Target, an SCP2 domain-containing protein from Streptomycetaceae: MSLSSAHVTEAVAAAAEKSPEWRAAGATVRLVLTDLDTEVTLDAEGRPTTEEPAQVLRVSWSDLRDLTAGRRSFLRTVTSKRLSARGPVMQTFAVGQALATLSLDH

Starting nanobody binder, numbered sequentially along the chain: EVQLLESGGGEVQPGGSLRLSCAASGFTVSGRLMSWYRQAPGKQREWVSTIFSNGNTFYAESVKGRFTISRDNAKNTLYLQMSSLRAEDTAVYYCAKLELKDEGYLTADGLKIYWGQGTLVTVKP

All structures and outcomes here come from computed predictions, not from measurements.

## Round 1

Binder Asn56 in CDR2 rests against target Met90, while Glu103 and Gly104 in CDR3 form backbone hydrogen bonds with target Val89 and Gly87. What do Asn56Gly, Glu103Pro and Gly104Asn do to the interaction?

They are predicted to tighten it, and this variant becomes the parent sequence. The backbone bonds persist, Gly56 only grazes target Met90, and binder Gln44 loses its bond to target Arg71. Proline may steady the loop, though no mutation is isolated.

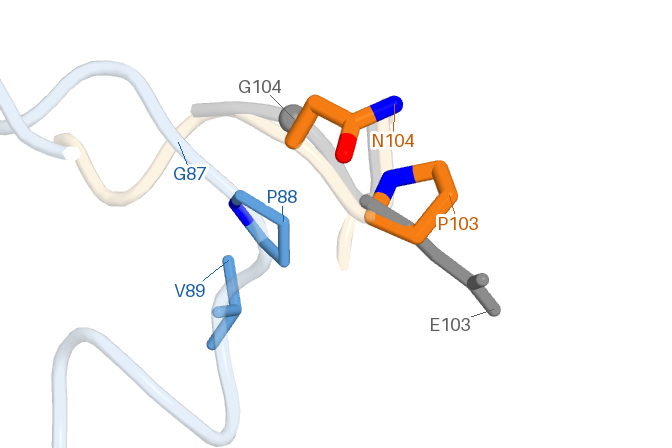
Gly104Asn and Glu103Pro, with old side chains gray, new ones orange, and target Gly87, Pro88 and Val89 blue. Only one of the repeated predictions is pictured each time, with dashes for its possible hydrogen bonds; only those that persist from model to model count as bonds in the text.

## Round 2

The backbone of binder Tyr59 bonds to target Gln97, and binder Leu106 nestles among target Phe74, Val78, Val89, Thr92 and Phe93. Would you expect Tyr59Phe with Leu106Ile to destabilise the complex?

No, predicted stability stays about the same, and the parent sequence is kept. The bond at 59 survives, needing no hydroxyl. Ile106 trades target Phe74, Thr92 and Phe93 for Ala85; staying hydrophobic may suffice.

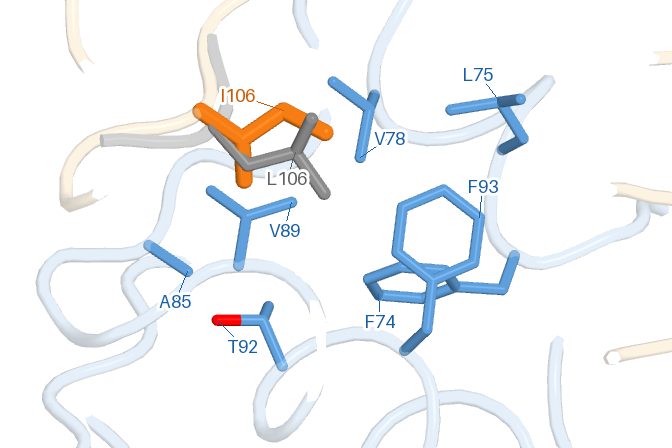
Leu106Ile with target Phe74, Val78, Ala85 and Val89.

## Round 3

Binder Phe52 covers target Val89, Met90 and Phe93, and binder Tyr105 lies against target Arg86. Is Phe52Leu with Tyr105Phe worth synthesizing for tighter binding?

No, it is predicted to bind worse. Phe105 keeps its contact, but Leu52 reaches only target Met90. Thinner coverage of this hydrophobic helix is a plausible cause.

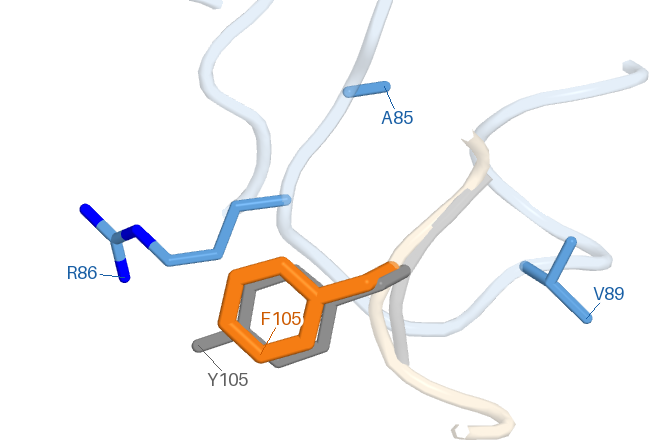
Tyr105Phe with target Ala85, Arg86 and Val89.

## Round 4

In the binder's CDR3, Thr107 touches target Ser84, and Ala108 meets target Thr79 and Lys81. True or false: Thr107Leu with Ala108Tyr would boost affinity?

False; predicted affinity falls sharply. Leu107 makes only glancing contact, Tyr108 keeps alanine's neighbours, and binder Asp109 loses its salt bridge to target Lys81. The added bulk may displace the loop.

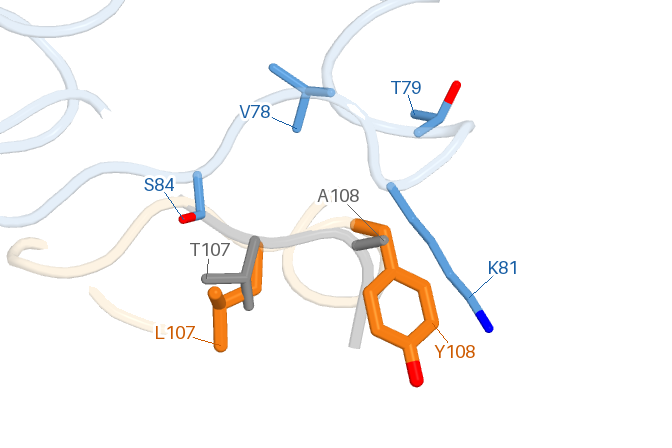
Ala108Tyr and Thr107Leu with target Thr79, Lys81 and Ser84.

## Round 5

Binder Phe58 in CDR2 sits on target Met90, Phe93 and Ala94, and binder Tyr105 on target Arg86. Which word describes the predicted binding consequence of Phe58Lys with Tyr105Phe?

Decline. Phe105 still meets target Arg86, whereas Lys58 finds no lasting contact. A charged side chain probably suits this nonpolar patch poorly, although the missing hydroxyl at 105 could contribute here and in round 3.

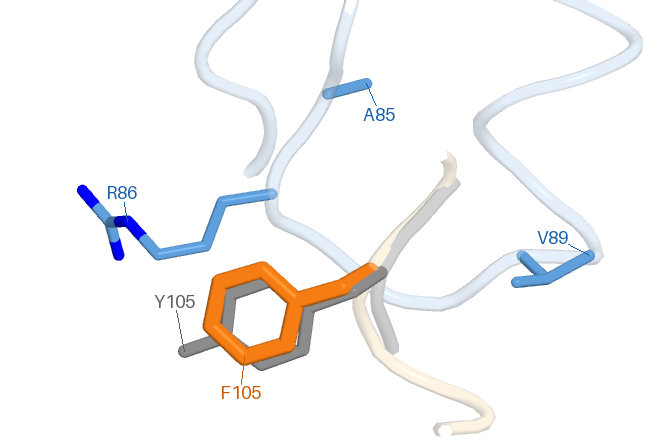
Tyr105Phe beside target Ala85, Arg86 and Val89.

## Round 6

Binder Asn104 bonds through its backbone to target Gly87, and binder Thr107 touches target Ser84. What do Asn104Tyr and Thr107Asp do to the strength of the complex?

They weaken the modelled complex. Tyr104 adds packing against target Gly87 and Pro88, and Asp107 keeps its contact. However, binder Phe52 leaves target Val89 and the salt bridge to target Lys81 breaks, losses that may outweigh the gains.

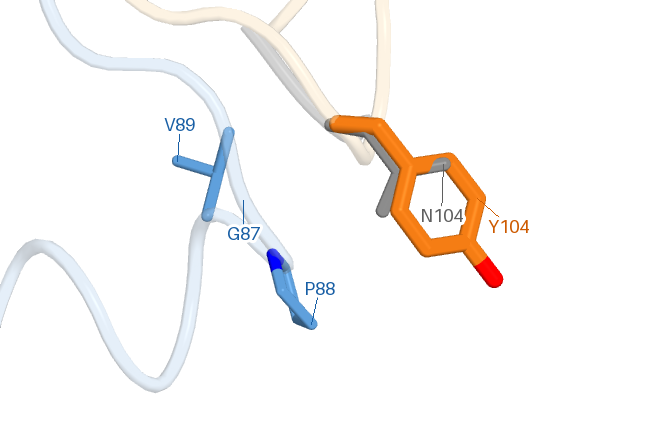
Asn104Tyr with target Gly87, Pro88 and Val89.

## Round 7

Binder Leu106 occupies the hydrophobic patch around target Phe74, Val78 and Phe93, while binder Thr107 meets target Ser84. How do Leu106Phe and Thr107Ser affect the interaction?

They tighten the computed interaction, and both enter the parent sequence. Phe106 retains leucine's contacts and also reaches target Leu75, while Ser107 stays on target Ser84. The ring may fill the space between the helices better, though serine could share the credit.

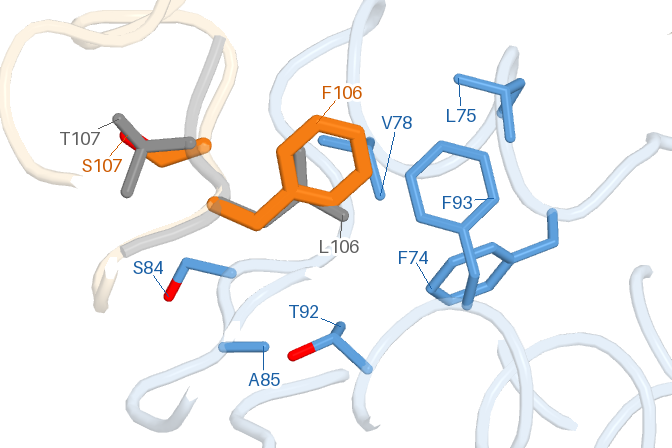
Leu106Phe and Thr107Ser with target Phe74, Leu75, Ser84 and Phe93.

## Round 8

Binder Asn104 lies against target Gly87, and binder Phe106 spans the target's hydrophobic patch. Would you expect Asn104Phe with Phe106Ser to destabilise the complex?

Yes, severe destabilisation is predicted. No reliable binding arrangement emerges, so the new contacts are unknown. Small, polar serine would presumably leave the patch unfilled.

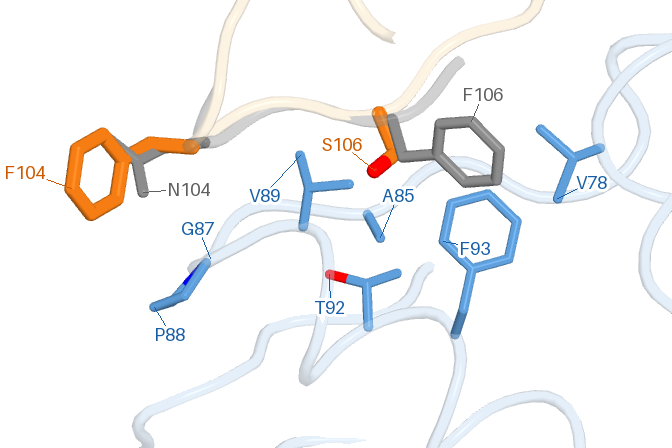
Phe106Ser and Asn104Phe with target Val78, Gly87 and Phe93.

## Round 9

Binder Phe52 and Asn54 both touch target Met90, and binder Ala108 meets target Thr79 and Lys81. Is a variant with Phe52Thr, Asn54Leu and Ala108Leu worth making for tighter binding?

No, it is expected to bind far worse. The binder cannot be placed with confidence. Losing the ring at 52 and crowding 108 are both plausible causes.

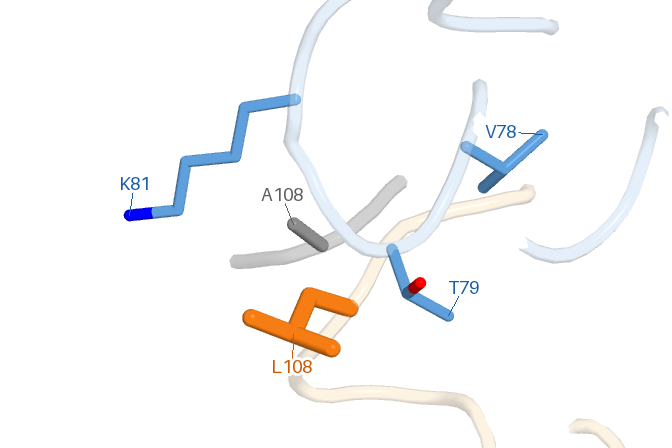
Ala108Leu with target Val78, Thr79 and Lys81.

## Round 10

Binder Asn104 and Tyr105 run along target Ser84 to Gly87, and binder Phe106 fills the hydrophobic patch. True or false: Asn104Glu, Tyr105Ser and Phe106Tyr would raise affinity?

False; predicted affinity goes down. Tyr106 keeps the ring's contacts and Glu104 adds target Pro88, but Ser105 merely brushes the target. Lost packing along the strand, or a hydroxyl in nonpolar surroundings at 106, may be responsible.

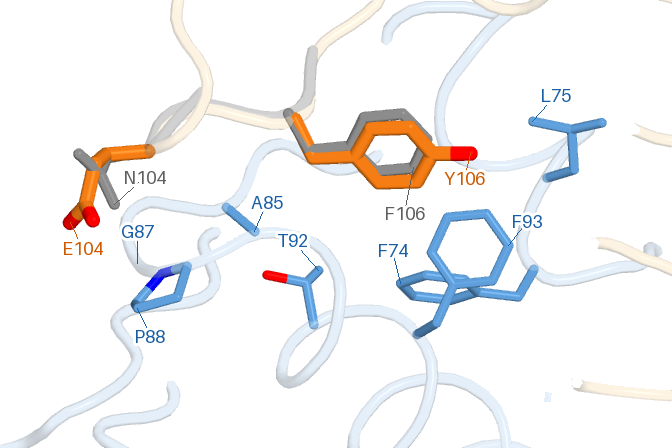
Phe106Tyr and Asn104Glu with target Phe74, Gly87, Pro88 and Phe93.

## Round 11

Binder Thr50 in CDR2 touches target Phe93, and binder Ala108 sits against target Thr79 and Lys81. What is the predicted binding consequence of Thr50Phe with Ala108Phe?

Decline, and a steep one. Both rings keep the old partners, so the contacts do not explain it. Every enlargement of Ala108 so far accompanies a large drop, suggesting limited room.

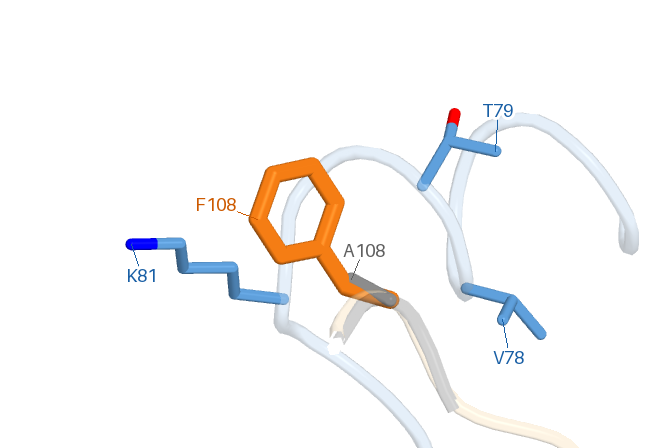
Ala108Phe with target Val78, Thr79 and Lys81.

## Round 12

Arg32 and Leu33, in the binder's CDR1, make no consistent target contact in the parent sequence. What do Arg32Ser and Leu33Ile do to the strength of the complex?

They are predicted to strengthen it, and both are carried forward. Neither new residue steadily touches the target, so contacts offer no explanation; an indirect effect on neighbouring loops is possible.

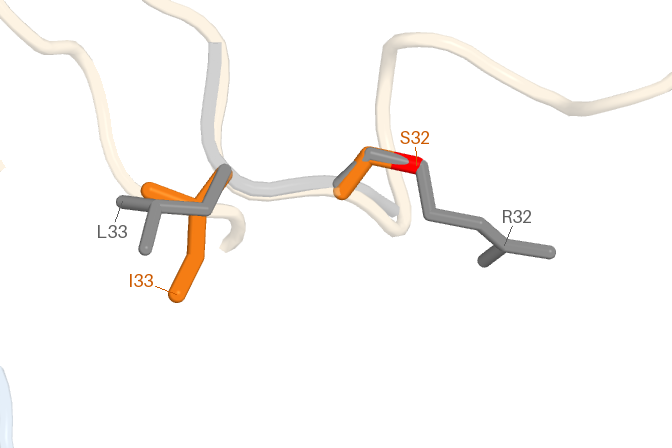
Arg32Ser and Leu33Ile, with no target residue near enough to draw.

## Round 13

Binder Phe58 covers target Met90, Phe93 and Ala94, binder Tyr59 bonds to target Gln97, and Leu100 in CDR3 touches target Val89. What do Phe58Glu, Tyr59Gln and Leu100Met do to the interaction?

They greatly loosen it in the prediction. Met100 keeps its contact, but Gln59 disengages, and Glu58 lies by target Ser73, bonding to the backbone of target Phe74 and Leu75. The binder appears to shift, perhaps because glutamate cannot replace the ring's hydrophobic packing.

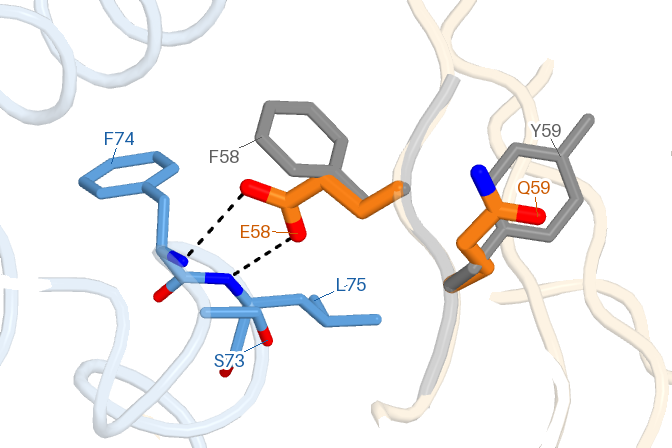
Phe58Glu and Tyr59Gln with target Ser73, Phe74 and Leu75, the old binder laid onto the new pose.

## Round 14

Binder Asn104 contacts target Gly87, and binder Phe106 reaches across the patch to target Leu75 and Thr92. Would you expect Asn104Asp with Phe106Leu to destabilise the complex?

Yes, the modelled complex is less stable, despite regaining the salt bridge to target Lys81. The backbone bonds hold, but Asp104 stops packing against target Gly87, and Leu106 misses target Leu75 and Thr92. This fits a preference for phenylalanine at 106 without isolating it.

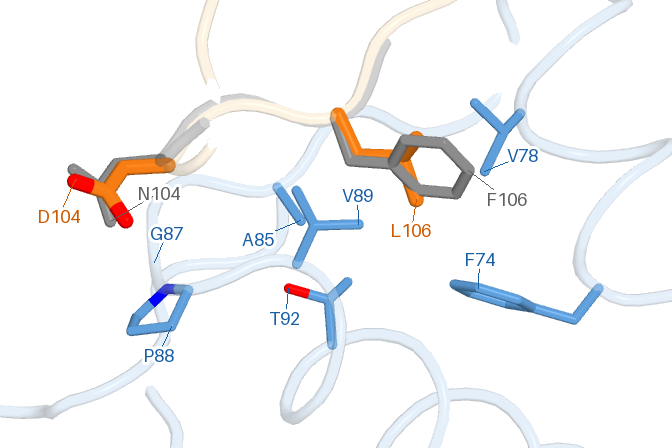
Phe106Leu and Asn104Asp with target Phe74, Val78, Gly87 and Thr92.

## Round 15

Binder Phe52 and Phe106 both press on target Val89 and Phe93, while binder Tyr59 bonds to target Gln97. Is a variant with Phe52Asn, Tyr59Trp and Phe106Asp worth synthesizing for tighter binding?

No, predicted binding is far worse, with no dependable placement on the target. Swapping rings for polar and charged groups probably strips away the interface's hydrophobic core.

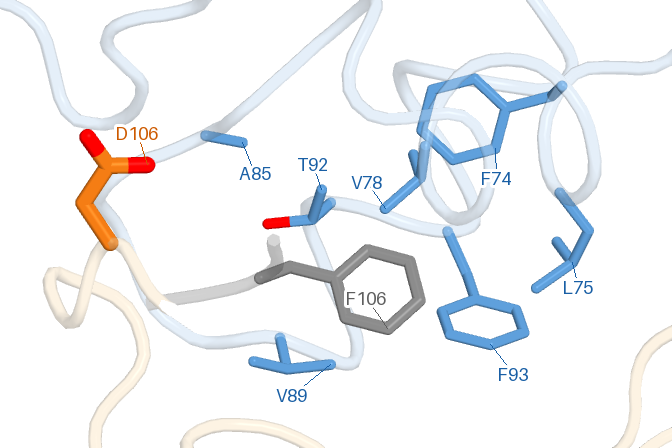
Phe106Asp with target Phe74, Val89 and Phe93, the variant laid onto the earlier design's pose.

## Round 16

Binder Phe58 rests on target Met90, Phe93 and Ala94, and Asp102 in CDR3 skims target Arg86. True or false: Phe58Trp with Asp102Gln would boost affinity?

False; computed affinity drops steeply. Gln102 remains peripheral, while Trp58 exchanges target Met90 and Phe93 for Ala24, and framework contacts with target Arg76 disappear. The larger ring may force the binder to reseat, suggesting that aromatic character alone is insufficient.

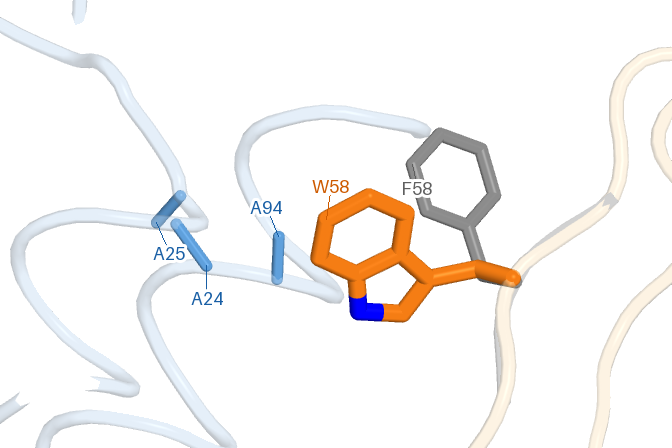
Phe58Trp with target Ala24, Ala25 and Ala94, the old binder laid onto the new pose.

## Round 17

Binder Phe52 covers target Val89, Met90 and Phe93, binder Gly56 grazes that methionine, and binder Tyr59 bonds to target Gln97. Which word sums up the predicted binding effect of Phe52Ile, Gly56Tyr and Tyr59Thr?

Decline, by a wide margin. Ile52 retains only target Met90, which binder Phe58 now misses, and neither Tyr56 nor Thr59 holds a contact. CDR2 probably loses much of its fit against the helix.

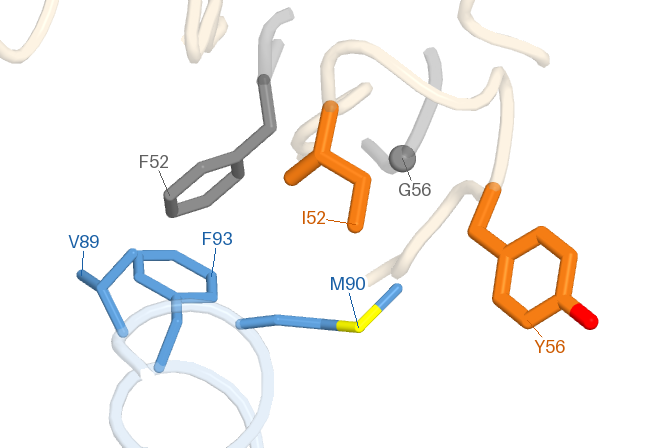
Phe52Ile and Gly56Tyr with target Val89, Met90 and Phe93.

## What the target wants

The best design combines Arg32Ser, Leu33Ile, Asn56Gly, Glu103Pro, Gly104Asn, Leu106Phe and Thr107Ser. It is predicted to bind far better than the starting nanobody, with a confidently modelled interface.

Final binder: EVQLLESGGGEVQPGGSLRLSCAASGFTVSGSIMSWYRQAPGKQREWVSTIFSNGGTFYAESVKGRFTISRDNAKNTLYLQMSSLRAEDTAVYYCAKLELKDPNYFSADGLKIYWGQGTLVTVKP

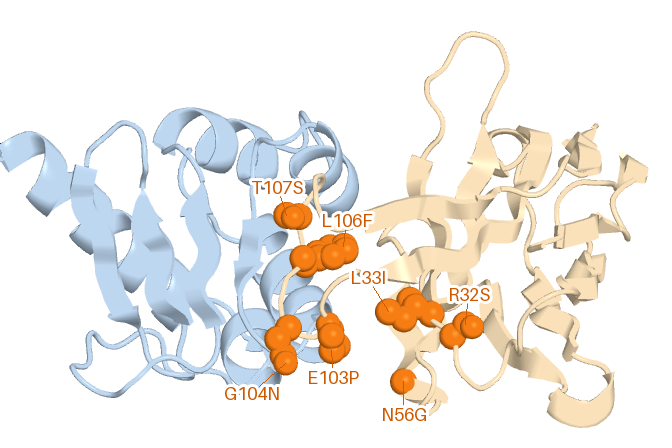
The final complex, with the target pale blue, the binder pale orange, and side chains that differ from the start as orange spheres.

The predictions favor phenylalanines at binder positions 52, 58 and 106, covering the target's hydrophobic helices around Leu75, Val89, Met90 and Phe93. They also favor a CDR3 whose backbone bonds to target Ala85, Gly87 and Val89, with Pro103 and Asn104 in the loop, Tyr105 along the target strand, and small residues at 107 and 108. Binder Trp47 extends the hydrophobic contact, and the backbone of binder Tyr59 holds target Gln97.

They disfavor smaller side chains at 52, charge or extra bulk at 58, polar groups at 106 and large residues at 108. Because mutations always arrive together, each of these preferences remains an inference.